Substitutions in a helical minibinder against a DUF1492 protein

The target is a DUF1492 domain-containing protein from Bacillota, and the sequence used here may be just one domain of it. Its binding site is long and mostly helical, with aliphatic side chains interspersed among polar and charged ones, and it takes in a loop bearing methionine and proline.

Target sequence: MTAKEFLNQAYRLDQRIQSKIEQLNSLNTLATKATSTLSHMPKNPNKATSTMENTICKIIDLQHEINKDIDRLVDLKTEIVTAIKSVENKEYQTLLEKRYLCFETWEQIAVDMNYSLRWTHNLHGKALNDLSRNIN

The binder has 81 residues arranged in two helices.

Starting sequence: MDFIEIYKKFKRKLRRFIRRLVRIWRRFLRALKEIFRKFRSGGGEEEIARKFKKEFRKFKKEMKKEWKKLLKEYKKIKKKM

Structure prediction before any mutation:
């Protein structure tokens, strides 16, 4: 596993958690929309109640998935913090922290550190090379 | 590590949200099953429709309130990181 692949795991998991939060909202919206089309008595009340119960089960399952993903994200961020601390160059540390722990865009990192975007990417390459030597 | 406490707090809020949502949902389903039972027993159609609209309005309001709370807490988490 490359240093970049290792560091990106947290971002990908964070995006997955965000997607699952959006899925929770979609399931809740579906549940309330299904009941709002019941302004009259439903044609098959047993099917209607069964569908609603199935939706709540999906919501509960999704919440469990989110909890597991959050626990993994905490573990990954802890590992990433440890790896970044092994980098002696403070400039490299700061860039890696902003990118891989704070999830800042390259444009925001450049503004924060008062660098050009080009130099920010250059510095990123150097920081990754330094981190790779420390891991190996 | 400040992010550990932030995530721990959000997990507690998520657990609390799910508990409240399940309670709201179960209460609504129980009310709905009672309304359907009265309909099968020959209850007045107009009274049954009125009871359904009342329970549905209550359910929608409570569900919206709880979702707004959770999304607000999640946005706080994203902003702090």
């Amino acid at each position: 596993m490359t240093a970049k692949e290792f560091l990106n795991q947290a971002y990908r998991l964070d995006q997955r958690i965000q997607s699952k939060i959006e899925q929770l909202n979609s399931l809740n919206t579906l549940a309330t929309k299904a009941t709002s089309t019941l302004s009259h008595m439903p044609k098959n009340p047993n099917k209607a109640t069964s569908t609603m119960e199935n939706t709540i089960c999906k919501i509960i399952d999704l919440q469990h998935e989110i909890n597991k993903d959050i626990d993994r994200l905490v573990d990954l961020k802890t590992e990433i913090v440890t790896a970044i601390k092994s980098v002696e160059n403070k400039e490299y540390q700061t860039l890696l922290e902003k990118r891989y722990l704070c999830f800042e865009t390259w444009e925001q990192i450049a503004v924060d550190m008062n660098y050009s975007l080009r130099w920010t990417h250059n510095l990123h390459g150097k920081a990754l090379n330094d981190l790779s030597r420390n891991i190996n | 590590m400040d992010f550990i406490e932030i995530y721990k707090k959000f997990k507690r809020k998520l657990r609390r949200f799910i508990r409240r949502l399940v309670r709201i949902w179960r209460r609504f389903l129980r009310a709905l099953k009672e309304i359907f039972r009265k309909f099968r027993s020959g209850g007045g159609e107009e009274e049954i429709a009125r009871k359904f609209k009342k329970e549905f309005r209550k359910f929608k309001k409570e569900m919206k309130k709880e979702w707004k709370k959770l999304l607000k807490e999640y946005k706080k988490i994203k902003k702090k990181m």

All structures here are computer models, and every effect on binding is predicted from them rather than measured. Each mutant is compared with the parent sequence, the best design up to that point, and its substitutions are carried forward only if it improves on that parent.

The first mutant has alanine in place of Leu14 and methionine in place of Ile35, both in the binder's first helix. Leu14 rests against target Gln63 and Ile66, while Ile35 has no stable partner on the target. The modelled interface deteriorates sharply. Ala14 no longer reaches target Ile66, Met35 only grazes target Met41, and the binder's N-terminal end loses some packing. Shortening the leucine is the likelier cause, though neither substitution is tested alone.

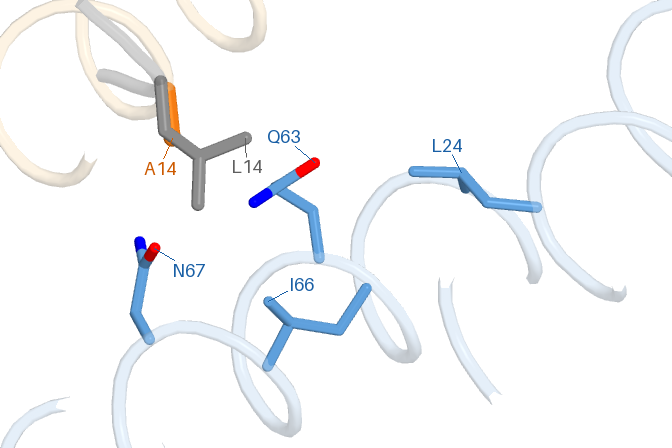
Alanine in place of Leu14 near target Gln63 and Ile66, with the old side chain gray, the new one orange and target residues blue. In every panel, a dashed line is a polar contact in that particular model; only those that persist from model to model count as bonds in the text.

Next come asparagine in place of Arg15 and valine in place of Ile18, in the same helix. Arg15 makes no lasting target contact, and Ile18 lies against target Gln63. Predicted affinity is higher, and this mutant becomes the parent sequence. Val18 keeps the existing contact, while Asn15 hydrogen-bonds to target Gln63 and Asn67. A short amide can both donate and accept hydrogen bonds, which plausibly suits this polar patch, but the valine may also contribute.

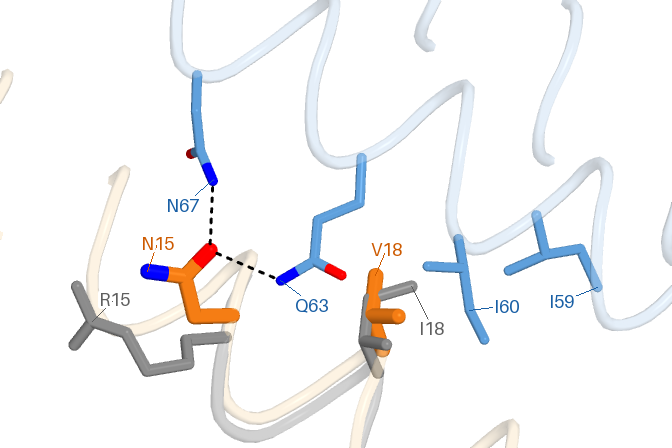
Valine in place of Ile18 and asparagine in place of Arg15, near target Ile59, Gln63 and Asn67.

In the second helix, serine goes in place of Trp67, whose ring covers target Ile21, Leu24 and Asn25 and hydrogen-bonds to that asparagine. The substitution is predicted to improve binding and joins the parent sequence. Ser67 merely brushes target Asn28, but binder Phe17 now meets target Leu24, and binder Leu70 and Leu71 reach target Ile21. Removing a bulky ring seems to let its neighbours settle against the target.

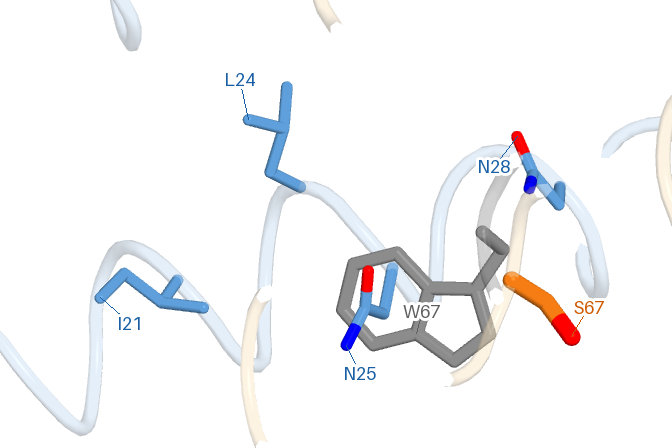
Serine in place of Trp67, with target Ile21, Leu24, Asn25 and Asn28.

The following mutant combines tryptophan in place of Leu21, methionine in place of Tyr74 and threonine in place of Lys75. Leu21 touches target Ile59. On the second helix, Tyr74 lies across target Asp14, Ile17, Gln18 and Ile21, hydrogen-bonding to the aspartate, and Lys75 skims target Gln18. This design is predicted to bind more weakly. Trp21 adds packing with target Thr55 and Ile56 and a hydrogen bond to target Asn28, but Met74 and Thr75 both disengage. Losing the tyrosine's contacts probably outweighs those gains.

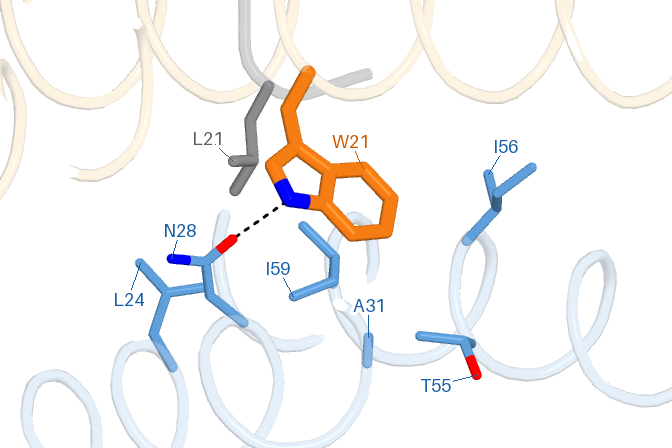
Tryptophan in place of Leu21, among target Asn28, Thr55, Ile56 and Ile59.

Aspartate in place of Phe56 puts a charge where a second-helix ring leans on target Thr35. Predicted affinity is essentially unchanged, so the parent sequence stands. Asp56 hydrogen-bonds to the threonine, and binder Phe28 and Phe59 move into contact with it. Threonine offers both a hydroxyl and a methyl group, which may explain why either kind of partner serves.

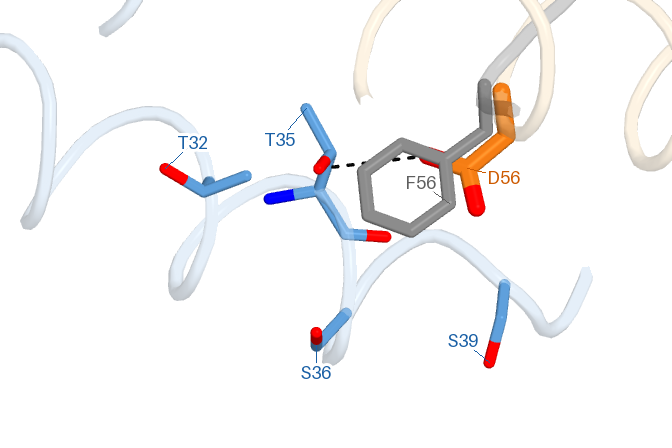
Aspartate in place of Phe56, beside target Thr32, Thr35 and Ser36.

Phenylalanine in place of Trp25 is paired with asparagine in place of Lys64. Trp25, midway along the first helix, sits against target Met52, Thr55, Ile56 and Ile59, whereas Lys64 has no regular target contact. The pair is predicted to be harmless, but offers no gain. Phe25 holds the same partners and adds target Ala31, and Asn64 stays unengaged. A smaller aromatic ring apparently covers this hydrophobic patch adequately.

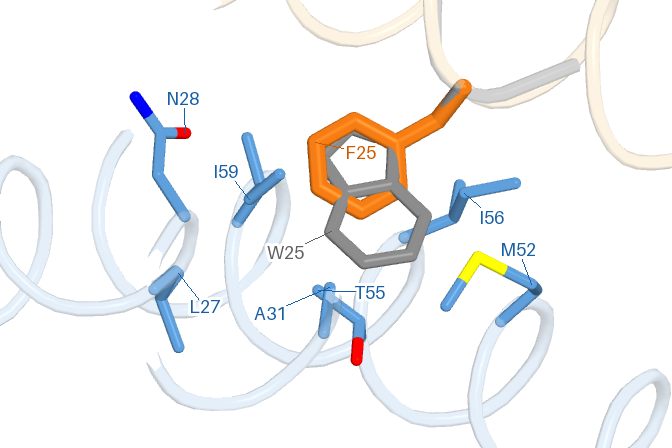
Phenylalanine in place of Trp25, with target Ala31, Met52, Ile56 and Ile59.

Near the end of the second helix, glutamine in place of Lys78 removes a salt bridge to target Asp14. The modelled interface is about as good as before. Gln78 hydrogen-bonds to target Asp14 and Gln18, which likely compensates for the lost charge pair.

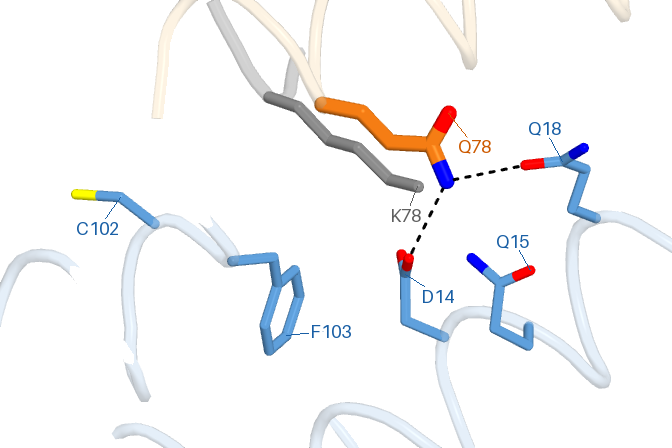
Glutamine in place of Lys78, near target Asp14 and Gln18.

The first helix then receives histidine in place of Leu14, methionine in place of Phe17 and glutamate in place of Leu32. The old residues touch target Ile66, Leu24 and, faintly, Met52, respectively. The combination is predicted to impair binding severely. The binder cannot be placed reliably, so there are no new contacts to interpret. Putting polar groups against hydrophobic partners is a plausible cause, but the blame cannot be divided.

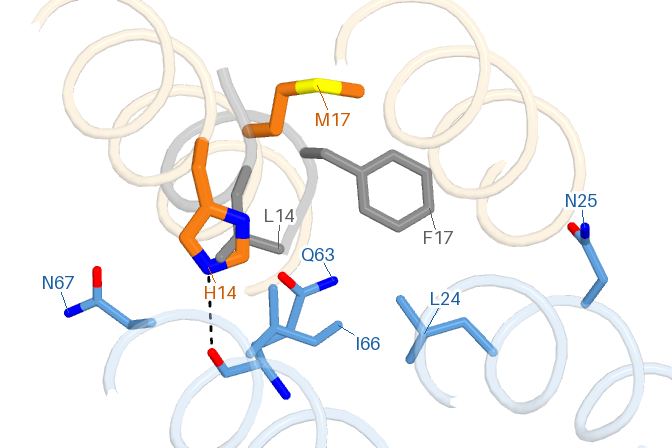
Histidine in place of Leu14 and methionine in place of Phe17, with target Leu24, Gln63 and Ile66.

Another mutant carries tyrosine in place of Leu14, which contacts target Ile66, and methionine in place of Lys78, which pairs with target Asp14. Predicted affinity is far lower, and again no trustworthy arrangement of the complex emerges. Since glutamine can stand in for Lys78, suspicion falls mainly on Tyr14. Smaller, more polar and larger replacements for Leu14 all accompany large losses, suggesting a spot that fits leucine closely.

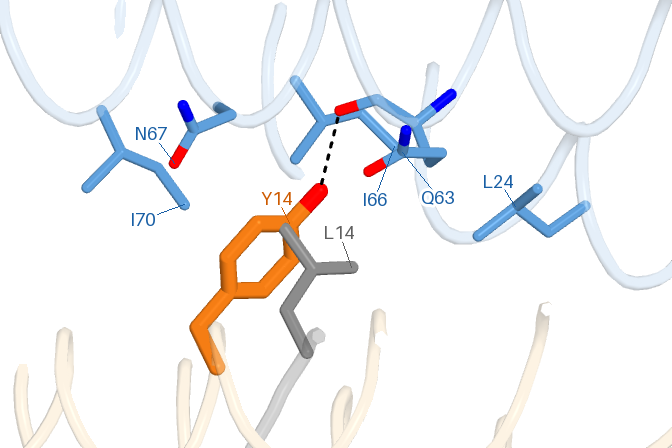
Tyrosine in place of Leu14, near target Gln63, Ile66 and Ile70.

Isoleucine in place of Phe10 comes with glutamate in place of Lys60 and alanine in place of Ser67. Phe10, early in the first helix, spans target Ile21 and Ile70; Lys60 meets target Thr32; and Ser67 grazes target Asn28. The modelled interface deteriorates. Ile10 retains only a faint touch on target Ile70, Glu60 loses contact, and Ala67 behaves much like the serine. Isoleucine may lack the reach of the ring, although the charge reversal could matter too.

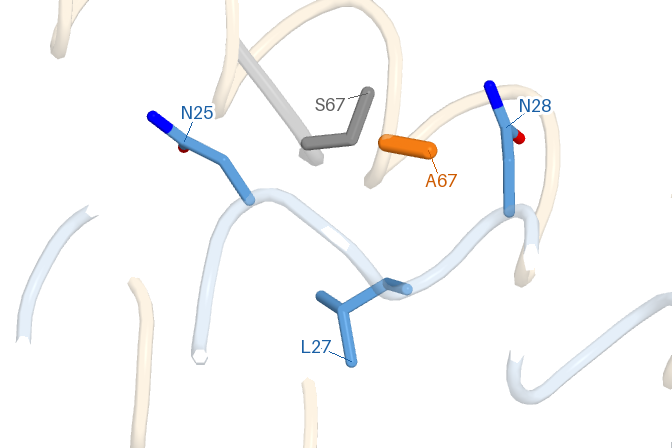
Alanine in place of Ser67, beside target Asn25, Leu27 and Asn28.

At the binder's N-terminus, leucine goes in place of Met1, a loop residue touching target Val81. The effect on predicted affinity is negligible. Leu1 contacts target Thr78 instead, and this probably flexible end seems to trade one small contact for another.

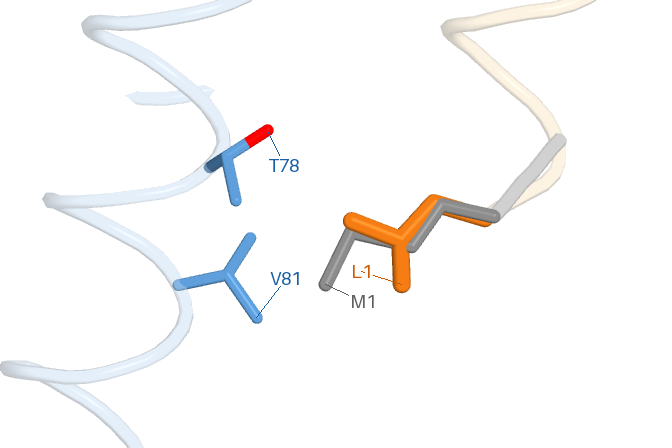
Leucine in place of Met1, with target Thr78 and Val81.

Lysine in place of Met63 alters a second-helix residue lying against target Asn28. This mutant is predicted to bind about as tightly as the parent sequence. Lys63 hydrogen-bonds to that asparagine's side chain and backbone, and to target Thr32. Such bonds may only repay the cost of drawing a charged group out of water.

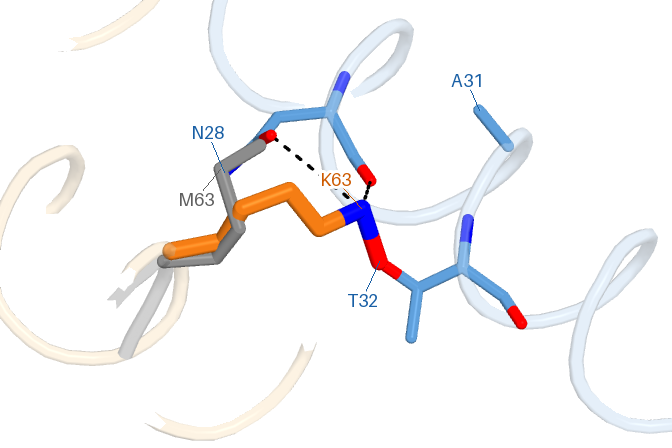
Lysine in place of Met63, near target Asn28, Ala31 and Thr32.

The next mutant has tyrosine in place of Phe17, phenylalanine in place of Leu70 and glutamine in place of Met81. Phe17 contacts target Leu24, Leu70 contacts target Ile21, and the C-terminal Met81 lightly brushes target Lys77, Leu101 and Cys102. The set is predicted to be helpful, and all three enter the parent sequence. Tyr17 keeps its packing and adds hydrogen bonds to target Asn25 and Asn28. Gln81 hydrogen-bonds to target Asp14 and rests on target Phe103, while Phe70 only skims target Ile21. The new polar contacts are a reasonable explanation, though no single substitution can take the credit.

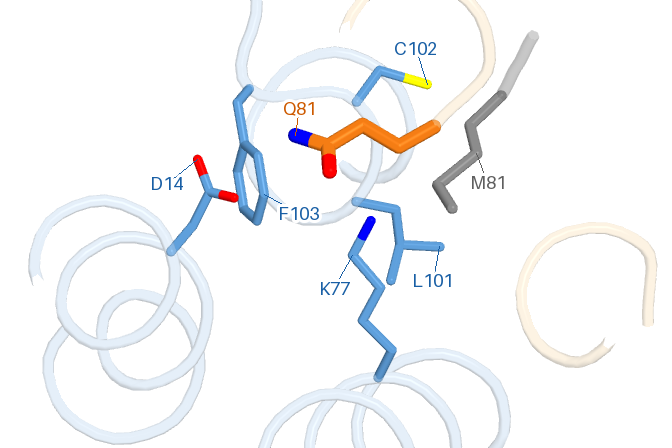
Glutamine in place of Met81, with target Asp14, Lys77 and Phe103.

Valine in place of Tyr7 is combined with serine in place of Leu29 and leucine in place of Met63. In the first helix, Tyr7 covers target Ile70, Leu73, Val74 and Lys77, hydrogen-bonding to the lysine, and Leu29 meets target Thr49, Met52 and Glu53. Met63 touches target Asn28. The mutant is predicted to bind much more weakly. Val7 reaches only target Val74, Ser29 hardly engages, and the salt bridge from binder Lys33 to target Glu53 disappears. Leu63 keeps its contact, so the shortened first-helix side chains are the likely culprits.

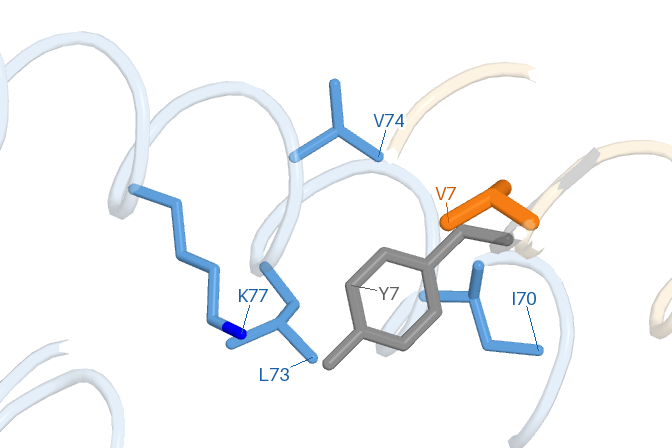
Valine in place of Tyr7, near target Ile70, Leu73, Val74 and Lys77.

Lysine in place of Tyr17 arrives with glycine in place of Val22. Tyr17 engages target Leu24, Asn25 and Asn28, and Val22 sits against target Ile56 and Ile60. Together they are predicted to be very harmful. Neither new residue maintains a target contact. Lost packing and hydrogen bonds probably explain this, and glycine may also destabilize the first helix.

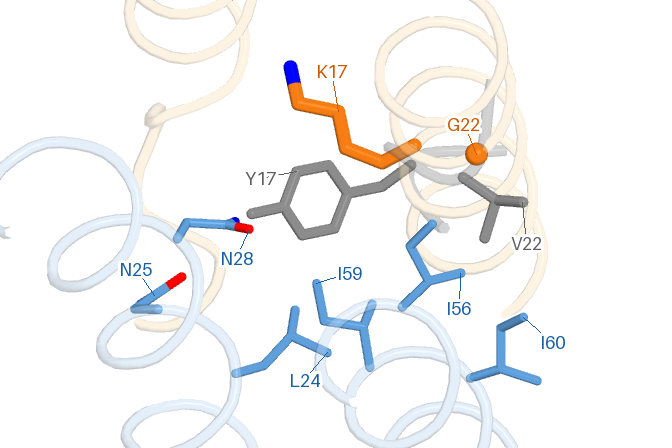
Lysine in place of Tyr17 and glycine in place of Val22, with target Leu24, Asn25, Ile56 and Ile60.

Tyrosine in place of Phe10 is tried with phenylalanine in place of Leu32. Phe10 now nestles among target Ile17, Ile21 and Ile70, while Leu32 just reaches target Thr49 and Met52. Predicted affinity is lower. Phe32 settles against target Ala48 and Met52, but Tyr10 keeps only target Ile70. Like isoleucine earlier, tyrosine fails to bridge to target Ile21, here perhaps because its hydroxyl is ill suited to nonpolar surroundings.

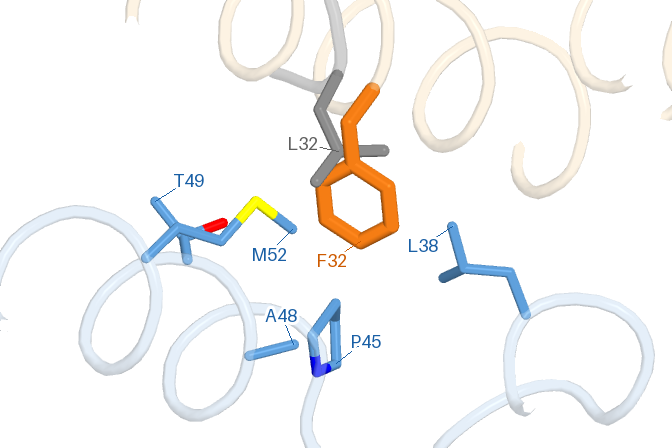
Phenylalanine in place of Leu32, beside target Ala48, Thr49 and Met52.

Also in the first helix, isoleucine goes in place of Val22, which touches target Ile56 and Ile60, and methionine in place of Phe28, which touches target Met52. The modelled interface neither improves nor deteriorates appreciably. Ile22 retains target Ile60, and Met28 retains target Met52. These positions appear to tolerate an exchange of hydrophobic side chains.

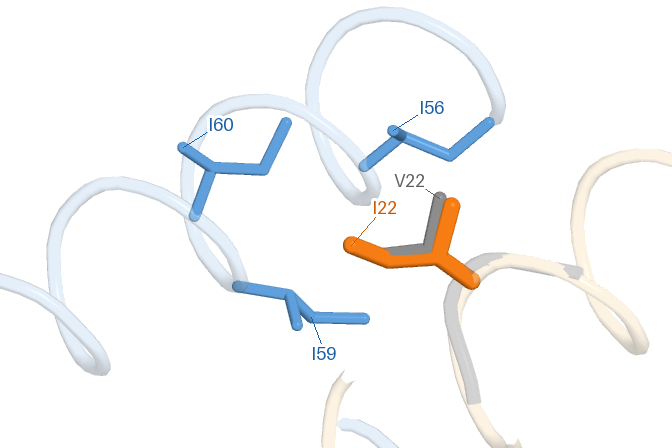
Isoleucine in place of Val22, with target Ile56, Ile59 and Ile60.

A further mutant has tyrosine in place of Val18, valine in place of Leu32 and lysine in place of Tyr74. Val18 contacts target Gln63, Leu32 grazes target Thr49 and Met52, and Tyr74 rests on target Ile21. These substitutions are predicted to impair binding. Tyr18 spreads over target Leu24, Ile59, Leu62, Gln63 and Ile66, and Val32 meets target Met52. However, Lys74 swaps the old packing for a hydrogen bond to target Gln18, and binder Phe10, Tyr17 and Val22 all lose interactions. The large new ring may displace its neighbours, and removing Tyr74 may again be costly.

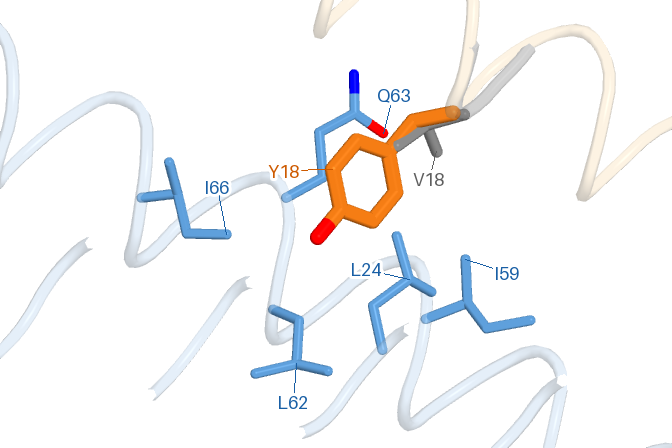
Tyrosine in place of Val18, among target Leu24, Ile59, Gln63 and Ile66.

Methionine in place of Phe39, which touches Met41 in the target's loop, is paired with histidine in place of Met63, which touches target Asn28. Predicted affinity stays about level. Both contacts survive and His63 adds target Leu27, while binder Tyr17 loses its hydrogen bond to target Asn28. The gains and losses may simply cancel.

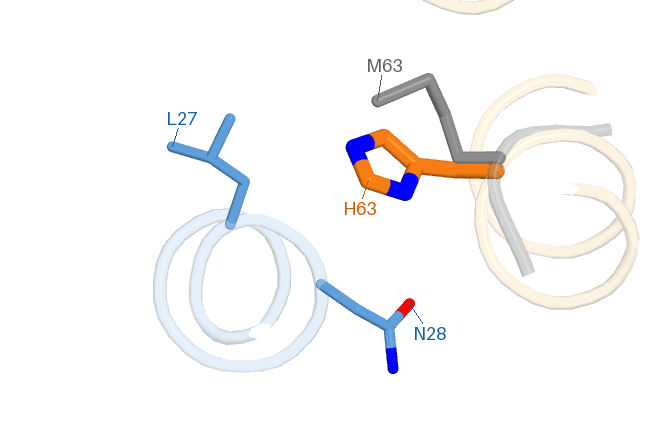
Histidine in place of Met63, beside target Leu27 and Asn28.

The best design overall is therefore the mutant that introduces Tyr17, Phe70 and Gln81, on top of the inherited Asn15, Val18 and Ser67. It is predicted to bind far more tightly than the starting design, and its interface is modelled with confidence.

Final sequence: MDFIEIYKKFKRKLNRYVRRLVRIWRRFLRALKEIFRKFRSGGGEEEIARKFKKEFRKFKKEMKKESKKFLKEYKKIKKKQ

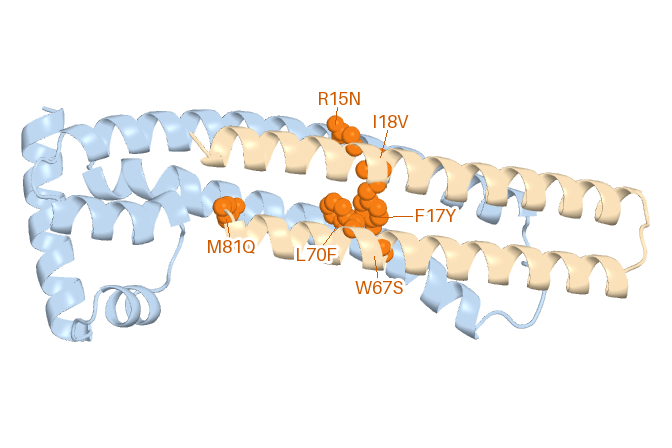
The whole final complex, with the target pale blue, the binder pale orange and side chains that differ from the start as orange spheres.

For this target, the predictions favor a long hydrophobic face on the binder's first helix. Tyr7, Phe10 and Leu14 cover the region around target Ile66 and Ile70, while Val22, an aromatic residue at position 25 and Leu29 cover the stretch from target Met52 to Ile60. Binder Phe36 and Phe52 meet the target's loop, and binder Lys11 and Lys33 form salt bridges, though none of these is varied. Beside the hydrophobic face, the favored designs offer hydrogen-bonding partners: Asn15 for target Gln63 and Asn67, Tyr17 for target Asn25 and Asn28, and Gln81 for target Asp14. On the second helix, they keep Tyr74 against target Ile21 and have serine rather than tryptophan at position 67, the only predicted gain traced to a single substitution.

Binder positions 1, 28, 39, 56, 63 and 78 each accept an alternative with little predicted effect. The predictions discourage replacing Leu14, Phe10 or Tyr74, shrinking Tyr7, Val22 or Leu29, and removing the ring at position 17, although all of that evidence comes from combined substitutions. Added bulk at positions 18 and 21 also appears only in designs with lower predicted affinity, despite the contacts it creates, so the models favor side chains that fit while leaving their neighbours' packing intact.